Designing a minibinder against acyl-coenzyme A thioesterase THEM4

Target sequence: MSAPVATAEPGWVPIEPFPNSEGTFLVPDADRIRIAYFRKPDAGTLYARAWFGPRALGPPGHVHGGAMAAVLDECMGAVSWMNGHFSVAAQISISFVGLLPIGTDTTVEAWIEKVEGRKVYARAHMKDPSGLVVTEGQGLFVILKEDVLASLSRR

Starting binder sequence: SNVSLDGRNAVMIDLKSGLRVVVYPYGIKLKNRETGEYKPVKLSEFSKEDLEEILEKAEEFLKKVKDMNEPVKNGIEIFLRVFLKPHIESM

Structure prediction before any mutation:
């Protein structure tokens, strides 16, 4: 079964928010999750299109909550990295406010709420095609020291 | 060579090869000179010579720039040191 990730909205520019992103958990074109990332030029908000396929099934006919959580976690981390904060998740909180049918294209918005020292507080929400928020998230991300980042990037 | 800010959040470089590139904390994009459209590209799609020019010119520019978003400037500096330079050395 083939399904496209929805195209960009006017004014969105495609991005790849993590350097060396091959083999990441959320690889494109998987039968589980397909995702593409965007930004508006010179803006801090990250946008994503996410599609959930048959291997993301949870409740009958609907997307597994964990699949939606993984997308929000990735987007909150990505918006931190997009804005120059190379961080990792310390804590995320996800609220499931509606069911999402399998095969539905969604739009995710993620943004930084605040930065306090090495702590980045990020938020995100996932909307269905009608604009209804079905899942929302918040997270605390901790900025890595450069020597730690360099060590992890080597392996 | 022509190096400038692209807004407050990126460094734009016109390379000797004729390519226009834009450097972000998360990577490098091509910017079409006629349409202004951005295209993401992998580091492996560049010649070593172009990547060396990008590194040299971006580092020099960032030492002198005054109007850049400070977290983004720092992020680009880290990108150059942690991701770009080792990639060039591996080529």
């Amino acid at each position: 079964m083939s399904a496209p990730v929805a195209t960009a909205e006017p004014g969105w520019v495609p991005i790849e928010p993590f350097p060396n992103s091959e083999g990441t958990f959320l690889v494109p074109d998987a039968d589980r999750i397909r995702i593409a990332y965007f930004r508006k030029p010179d803006a801090g908000t990250l946008y994503a299109r996410a599609w959930f396929g048959p291997r993301a099934l949870g409740p009958p006919g609907h997307v597994h909550g964990g699949a939606m959580a993984a997308v929000l976690d990735e987007c909150m981390g990505a918006v931190s990295w997009m804005n120059g904060h190379f961080s990792v998740a310390a804590q995320i909180s996800i609220s499931f406010v509606g069911l999402l049918p399998i095969g539905t294209d969604t739009t995710v918005e993620a943004w930084i709420e605040k930065v306090e020292g090495r702590k980045v507080y990020a938020r995100a929400h996932m909307k269905d095609p009608s604009g209804l928020v079905v899942t929302e998230g918040q997270g605390l991300f901790v900025i890595l020291k450069e020597d730690v980042l360099a060590s992890l990037s080597r392996r | 060579s022509n190096v400038s800010l692209d807004g407050r959040n990126a460094v734009m470089i016109d390379l000797k090869s004729g390519l226009r590139v834009v450097v972000y904390p998360y990577g490098i994009k091509l910017k079409n000179r006629e349409t202004g459209e951005y295209k993401p590209v992998k580091l492996s799609e560049f010649s070593k010579e172009d990547l060396e020019e990008i590194l040299e010119k971006a580092e020099e520019f960032l030492k002198k720039v005054k109007d850049m978003n400070e977290p983004v400037k720092n992020g680009i500096e880290i990108f150059l040191r942690v991701f770009l330079k080792p990639h060039i050395e591996s080529m």

All structures and binding changes described here come from computer prediction, not from laboratory measurement.

1. The starting design is the reference, the best so far, against which each candidate is compared. The substitution P25->W replaces a binder loop proline that rests against target G84. The candidate is predicted to bind much more weakly, and the model finds no reliable placement for it. Proline is compact and restricts the backbone, so a large indole may both crowd the target and loosen the loop.

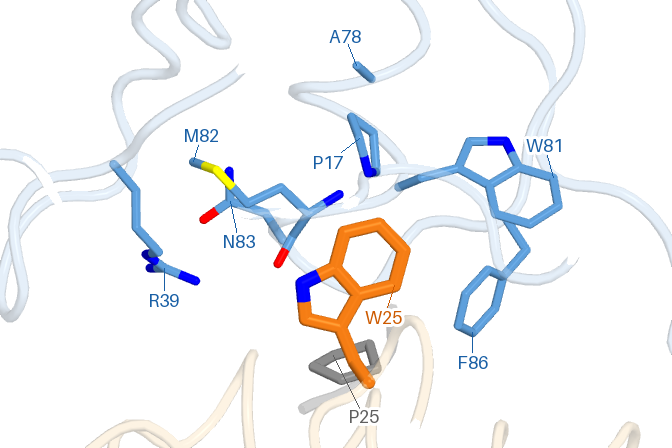
Binder P25->W near target W81, M82 and N83, with the old side chain gray, the new one orange and target residues blue. In every panel, a dashed line is a polar contact in that particular model; the text goes by what most predictions agree on, which may be fewer bonds.

2. In K29->Y/Y38->L/R81->Q, strand residue K29 lies against target V13 and I15 and hydrogen-bonds to the P14 backbone. Binder Y38 also touches V13, while helix residue R81 forms a salt bridge with target E146. Computed binding goes down. Y29 contacts I15 and bonds to the target's E16 backbone, and L38 still meets V13, but Q81 only grazes E146. Losing the charge pair is a plausible cause, though the three effects cannot be separated.

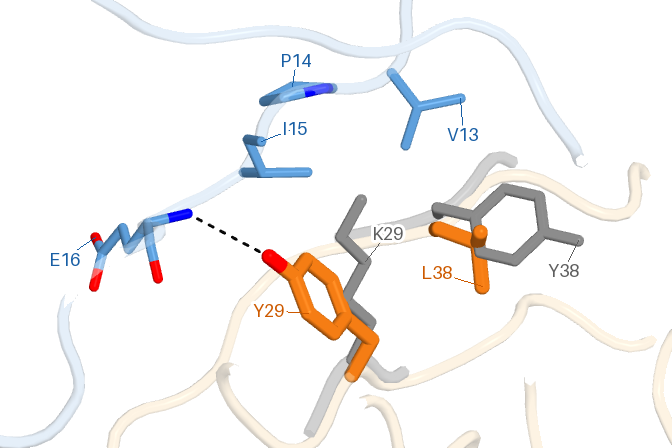
Binder K29->Y and Y38->L beside target V13, P14, I15 and E16.

3. V72->S/F79->Y/R81->I alters the binder's second helix, where V72 sits against target N83, F79 makes no lasting target contact and R81 pairs with E146. The combination is expected to reduce affinity sharply, and no dependable complex emerges. Serine offers less nonpolar surface than valine, isoleucine cannot form a salt bridge, and the added hydroxyl at 79 might disturb the binder's own fold. Any of these could contribute.

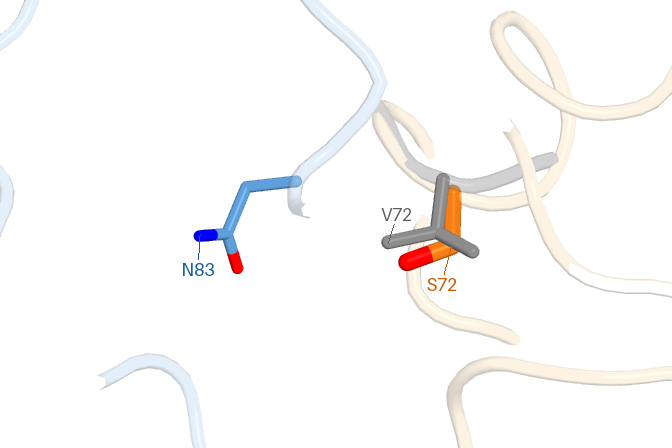
Binder V72->S, overlaid on the reference pose, beside target N83.

4. P71->Y replaces a proline in the same helix that leans on target H85. This candidate ranks far lower, with its position on the target uncertain. Tyrosine can stack with histidine in principle, but this site may have room only for a compact ring, or may depend on the backbone shape that proline imposes.

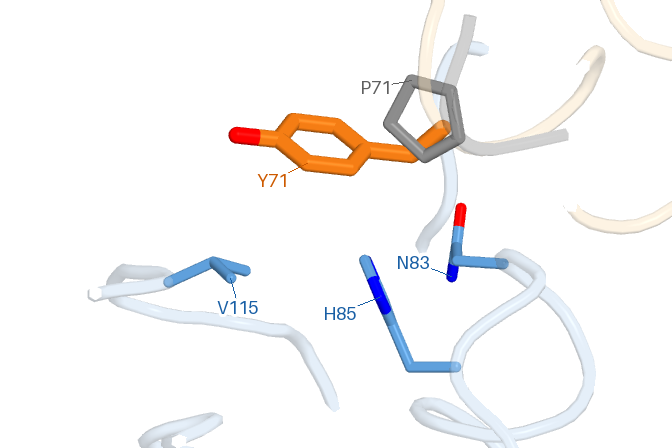
Binder P71->Y near target N83, H85 and V115.

5. P25->E/I78->A changes the proline next to target G84 and a helix isoleucine that contacts target F86 and E146. The pair is predicted to be severely damaging, leaving no well-defined binding mode. Alanine probably cannot fill the space beside F86, and glutamate puts a charge where a nonpolar ring sat. The loss cannot be assigned to either alone.

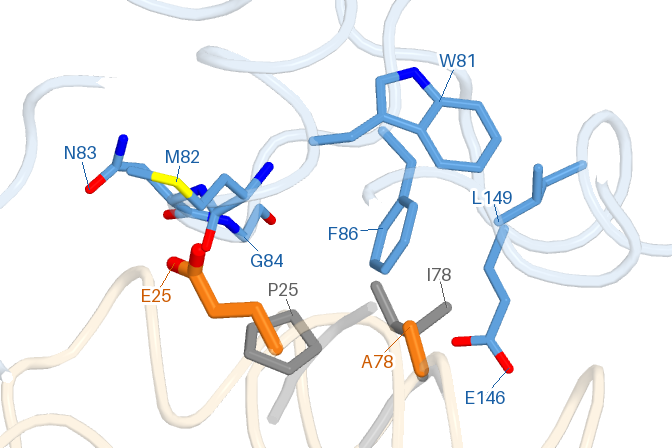
Binder P25->E and I78->A, overlaid on the reference pose, near target G84, F86 and E146.

6. In R8->A/Y38->I/F83->L, loop residue R8 bonds through its backbone to target D42, Y38 touches target V13, and helix residue F83 nestles against target P19, L149 and S153. Computed binding drops steeply, and the model cannot settle on a complex. Alanine could keep a backbone bond, so suspicion falls more on the two lost aromatic rings, although neither is isolated here.

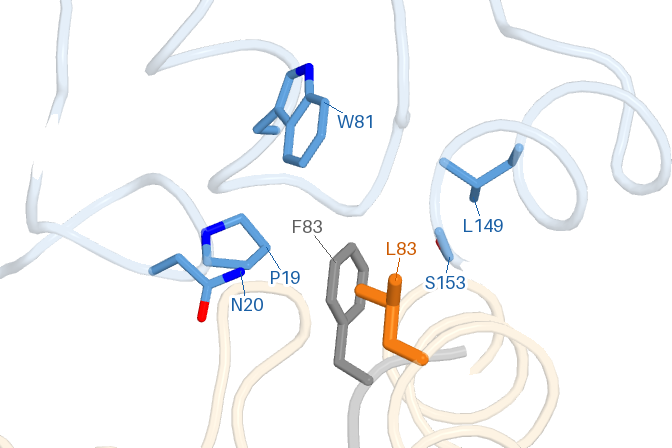
Binder F83->L among target P19, W81, L149 and S153.

7. G75->R puts a long, charged side chain on the second helix, where glycine only brushes target G84 and F86. The candidate is predicted to bind far more weakly and has no trustworthy docked structure. A glycine with little contact can still matter: having no side chain may be what lets the helix approach this target loop.

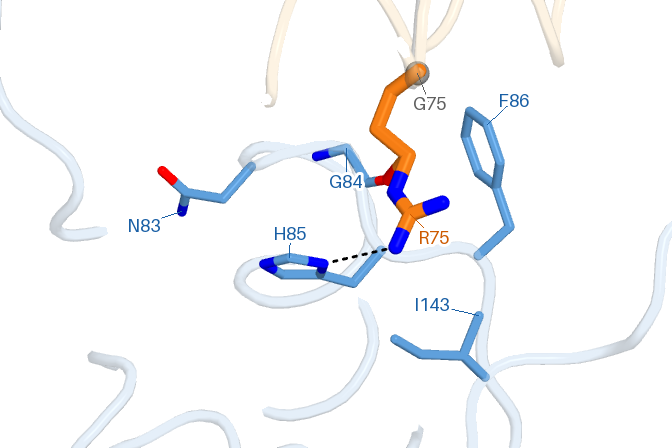
Binder G75->R facing target G84, H85 and F86.

8. F83->I changes only the phenylalanine that meets target P19, L149 and S153. It ranks much lower, and its placement is unresolved. Isoleucine is also hydrophobic, so that property alone seems insufficient. The patch probably needs the reach and flat face of the ring, and a beta-branched residue may also suit the helix less well.

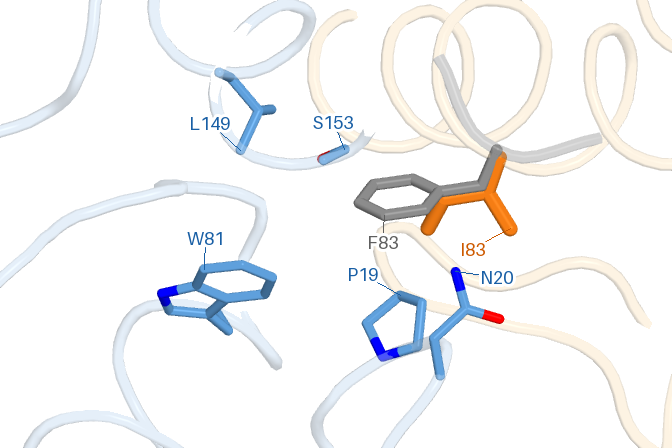
Binder F83->I, overlaid on the reference pose, near target P19, L149 and S153.

9. R8->E/Y24->D/F83->L involves the backbone bond from R8 to target D42, the marginal contact of loop residue Y24 with target R39, and the F83 patch again. A large loss of affinity is expected, with no convincing arrangement of the two chains. Glutamate near D42 could be repelled, and the effect of D24 is unknown. Every candidate lacking F83 has fared badly, which fits a need for that ring, although leucine appears only alongside other substitutions.

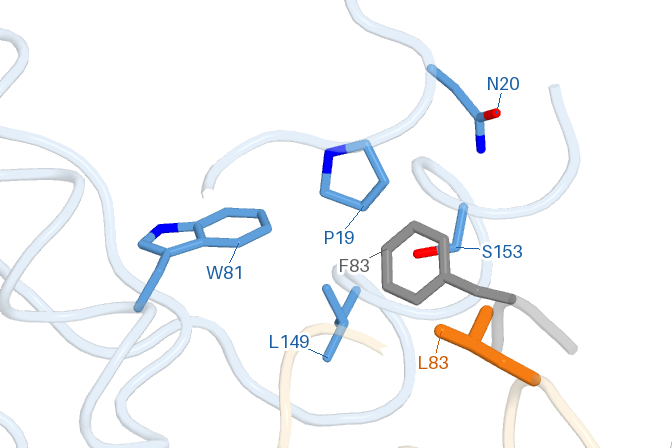
Binder F83->L beside target P19, N20, L149 and S153.

10. P25->Q swaps the proline beside target G84 for a neutral, flexible side chain. It is predicted to be highly damaging, and the binder is not placed with any certainty. Aromatic, acidic and neutral polar replacements have all ranked far lower, the acidic one in a pair. All are larger than proline and lack its backbone constraint, so either size or rigidity could explain the pattern.

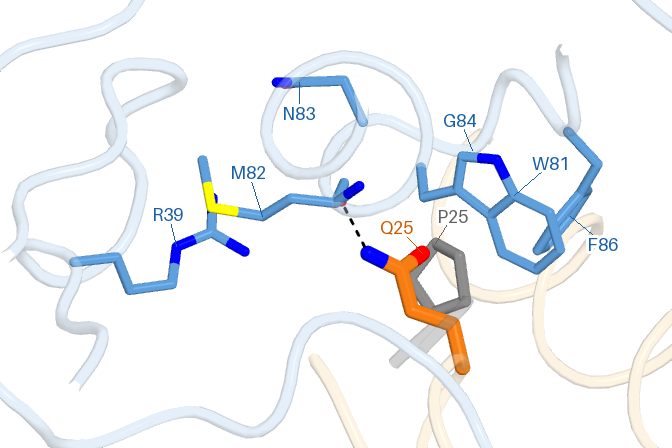
Binder P25->Q near target M82, N83 and G84.

11. V82->T modifies a helix valine lodged against target E146, L149 and A150. Computed binding falls a long way, and no reliable complex is found. Threonine has nearly the same shape as valine but carries a hydroxyl in place of a methyl group. The likely cost is burying that polar group against the largely nonpolar face of a target helix. The starting design is still the reference.

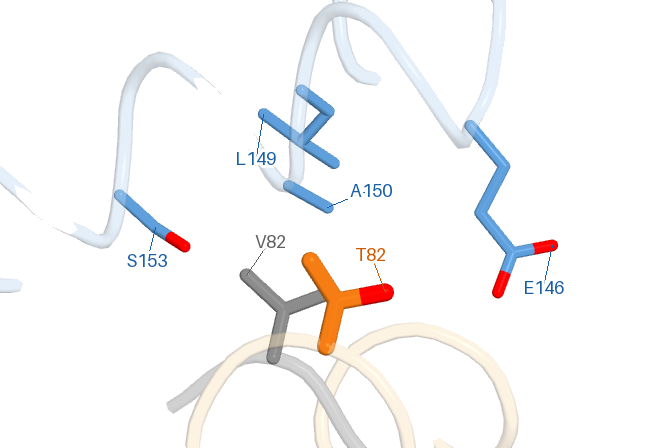
Binder V82->T against target E146, L149, A150 and S153.

12. R8->T/Y26->L changes two loop residues. R8 has its backbone bond to target D42, while Y26 lies on target I15, P17 and M82 and hydrogen-bonds to R39. The candidate is predicted to bind more tightly and becomes the reference. T8 keeps the backbone bond and adds a further hydrogen bond to D42. L26 gives up the bond to R39 but keeps the nonpolar contacts and reaches target W81. Binder Y24 and P40 now touch I15, and F83 meets W81, while K29 loses its hold on P14 and I15. Closer nonpolar packing may explain the gain, but either substitution could be responsible.

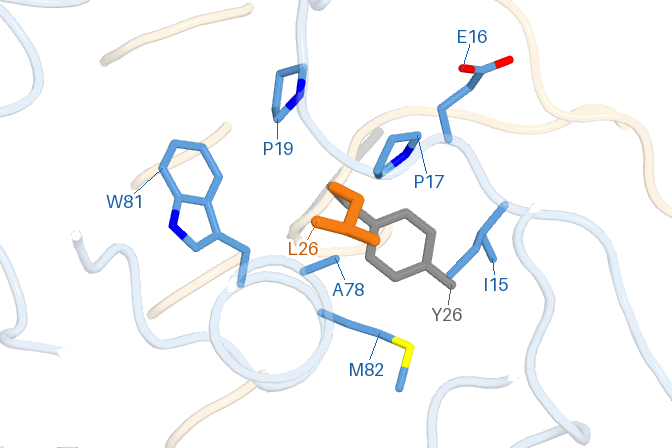
Binder Y26->L among target I15, P17, W81 and M82.

13. In V11->I/L26->Y/K29->E, strand residue V11 has no persistent target contact, L26 sits on target I15, P17, W81 and M82, and K29 now only skims V13, P14, I15 and R39. The combination is predicted to be advantageous, and all three substitutions pass into the new reference. E29 forms a salt bridge with target R39, while I11 stays clear of the target. Y26 regains its bond to R39 but loses W81, as does binder F83. Binder Y24 shifts from I15 to lie against R39 and bond with it, and N9 loses a bond to the D42 backbone. Replacing a positive charge near R39 with a negative one is the most apparent reason for the gain, though it is not tested alone.

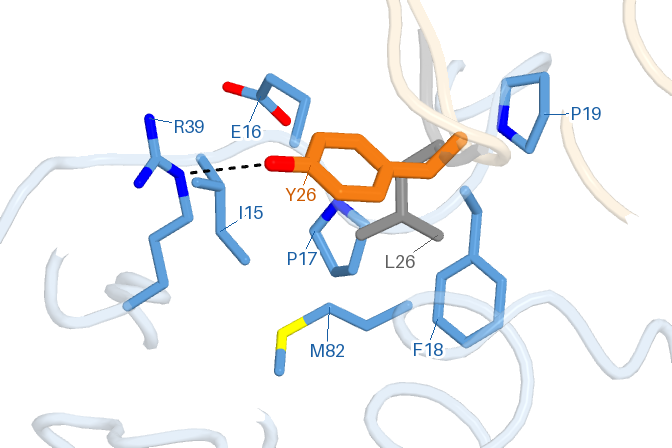
Binder L26->Y near target I15, P17, R39 and M82.

14. Y26->L, now made alone, replaces the tyrosine that contacts target I15, P17 and M82 and bonds to R39. Computed binding goes up, and this candidate becomes the reference. L26 fits against P17, W81 and M82. Binder Y24 and P25 also gain contact with M82, and Y38 reaches target P41. In exchange, hydrogen bonds from Y24 to R39 and from N9 to D42 disappear, and F83 leaves P19. The smaller leucine probably lets the loop settle more closely around M82. Because leucine outranks tyrosine in this background, the previous gain likely came from E29, I11 or both, despite the tyrosine.

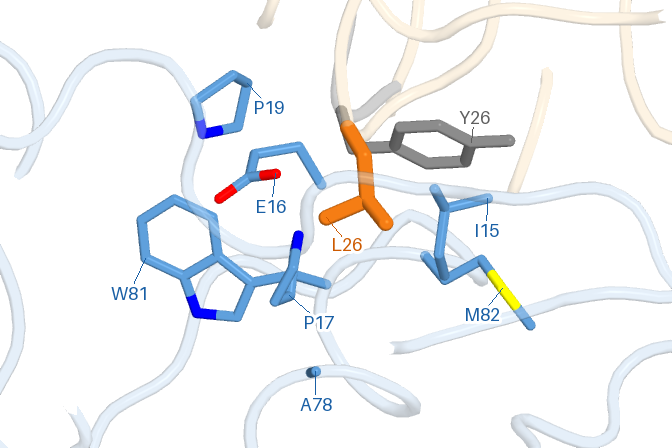
Binder Y26->L beside target P17, A78, W81 and M82.

15. V22->D places an acid at a strand position where valine makes only glancing contact with target R39. The substitution is expected to reduce affinity and is not kept. D22 does form a salt bridge with R39, but binder Y38 loses its contact with target P41. R39 already has E29 as a partner, so another acid may add too little to repay the loss of valine, which suits a strand much better than aspartate.

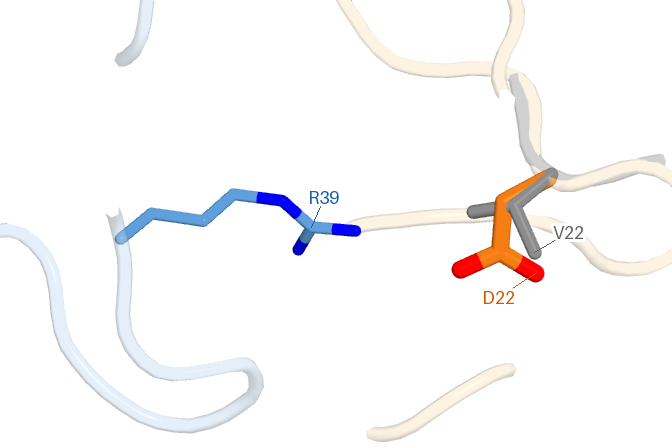
Binder V22->D next to target R39.

The best design is candidate 14, which differs from the start by R8->T/V11->I/Y26->L/K29->E. It is predicted to bind much more tightly than the starting design, and its interface is modelled with confidence.

Final binder sequence: SNVSLDGTNAIMIDLKSGLRVVVYPLGIELKNRETGEYKPVKLSEFSKEDLEEILEKAEEFLKKVKDMNEPVKNGIEIFLRVFLKPHIESM

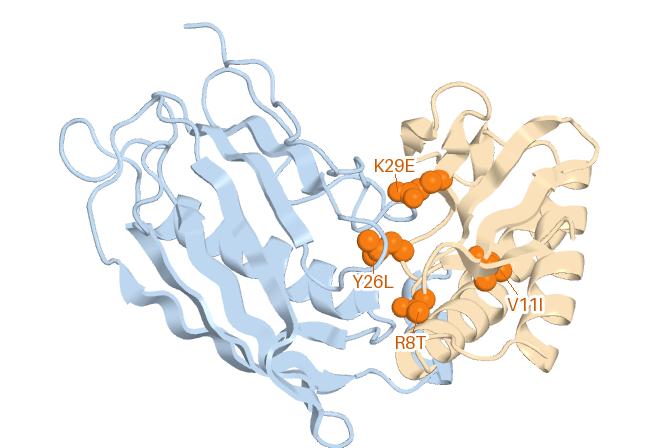
The whole final complex, with the target pale blue, the binder pale orange and side chains that differ from the start as orange spheres.

For this target, the predictions favor a close, mostly nonpolar fit supported by well-placed charges. On the binder loop, they favor proline at 25 against target M82 and G84, and leucine over tyrosine at 26 against P17, W81 and M82. Binder Y24 lies on target R39 and M82, while Y38 and P40 cover the target stretch from V13 to E16, with Y38 also reaching P41.

On the binder's second helix, the favored residues are compact P71 beside target H85, glycine at 75, nonpolar V82 against L149 and A150, and aromatic F83 against W81, F86, L149 and S153. Binder V72 and I78 pack against target N83 and F86, respectively, and binder E29 and R81 pair with target R39 and E146. These four look worth keeping, although each was changed only in combination.

The predictions argue against large side chains at binder positions 25, 71 and 75, a polar group at 82, a smaller aliphatic residue at 83, and an extra acid at 22, even though it forms a salt bridge.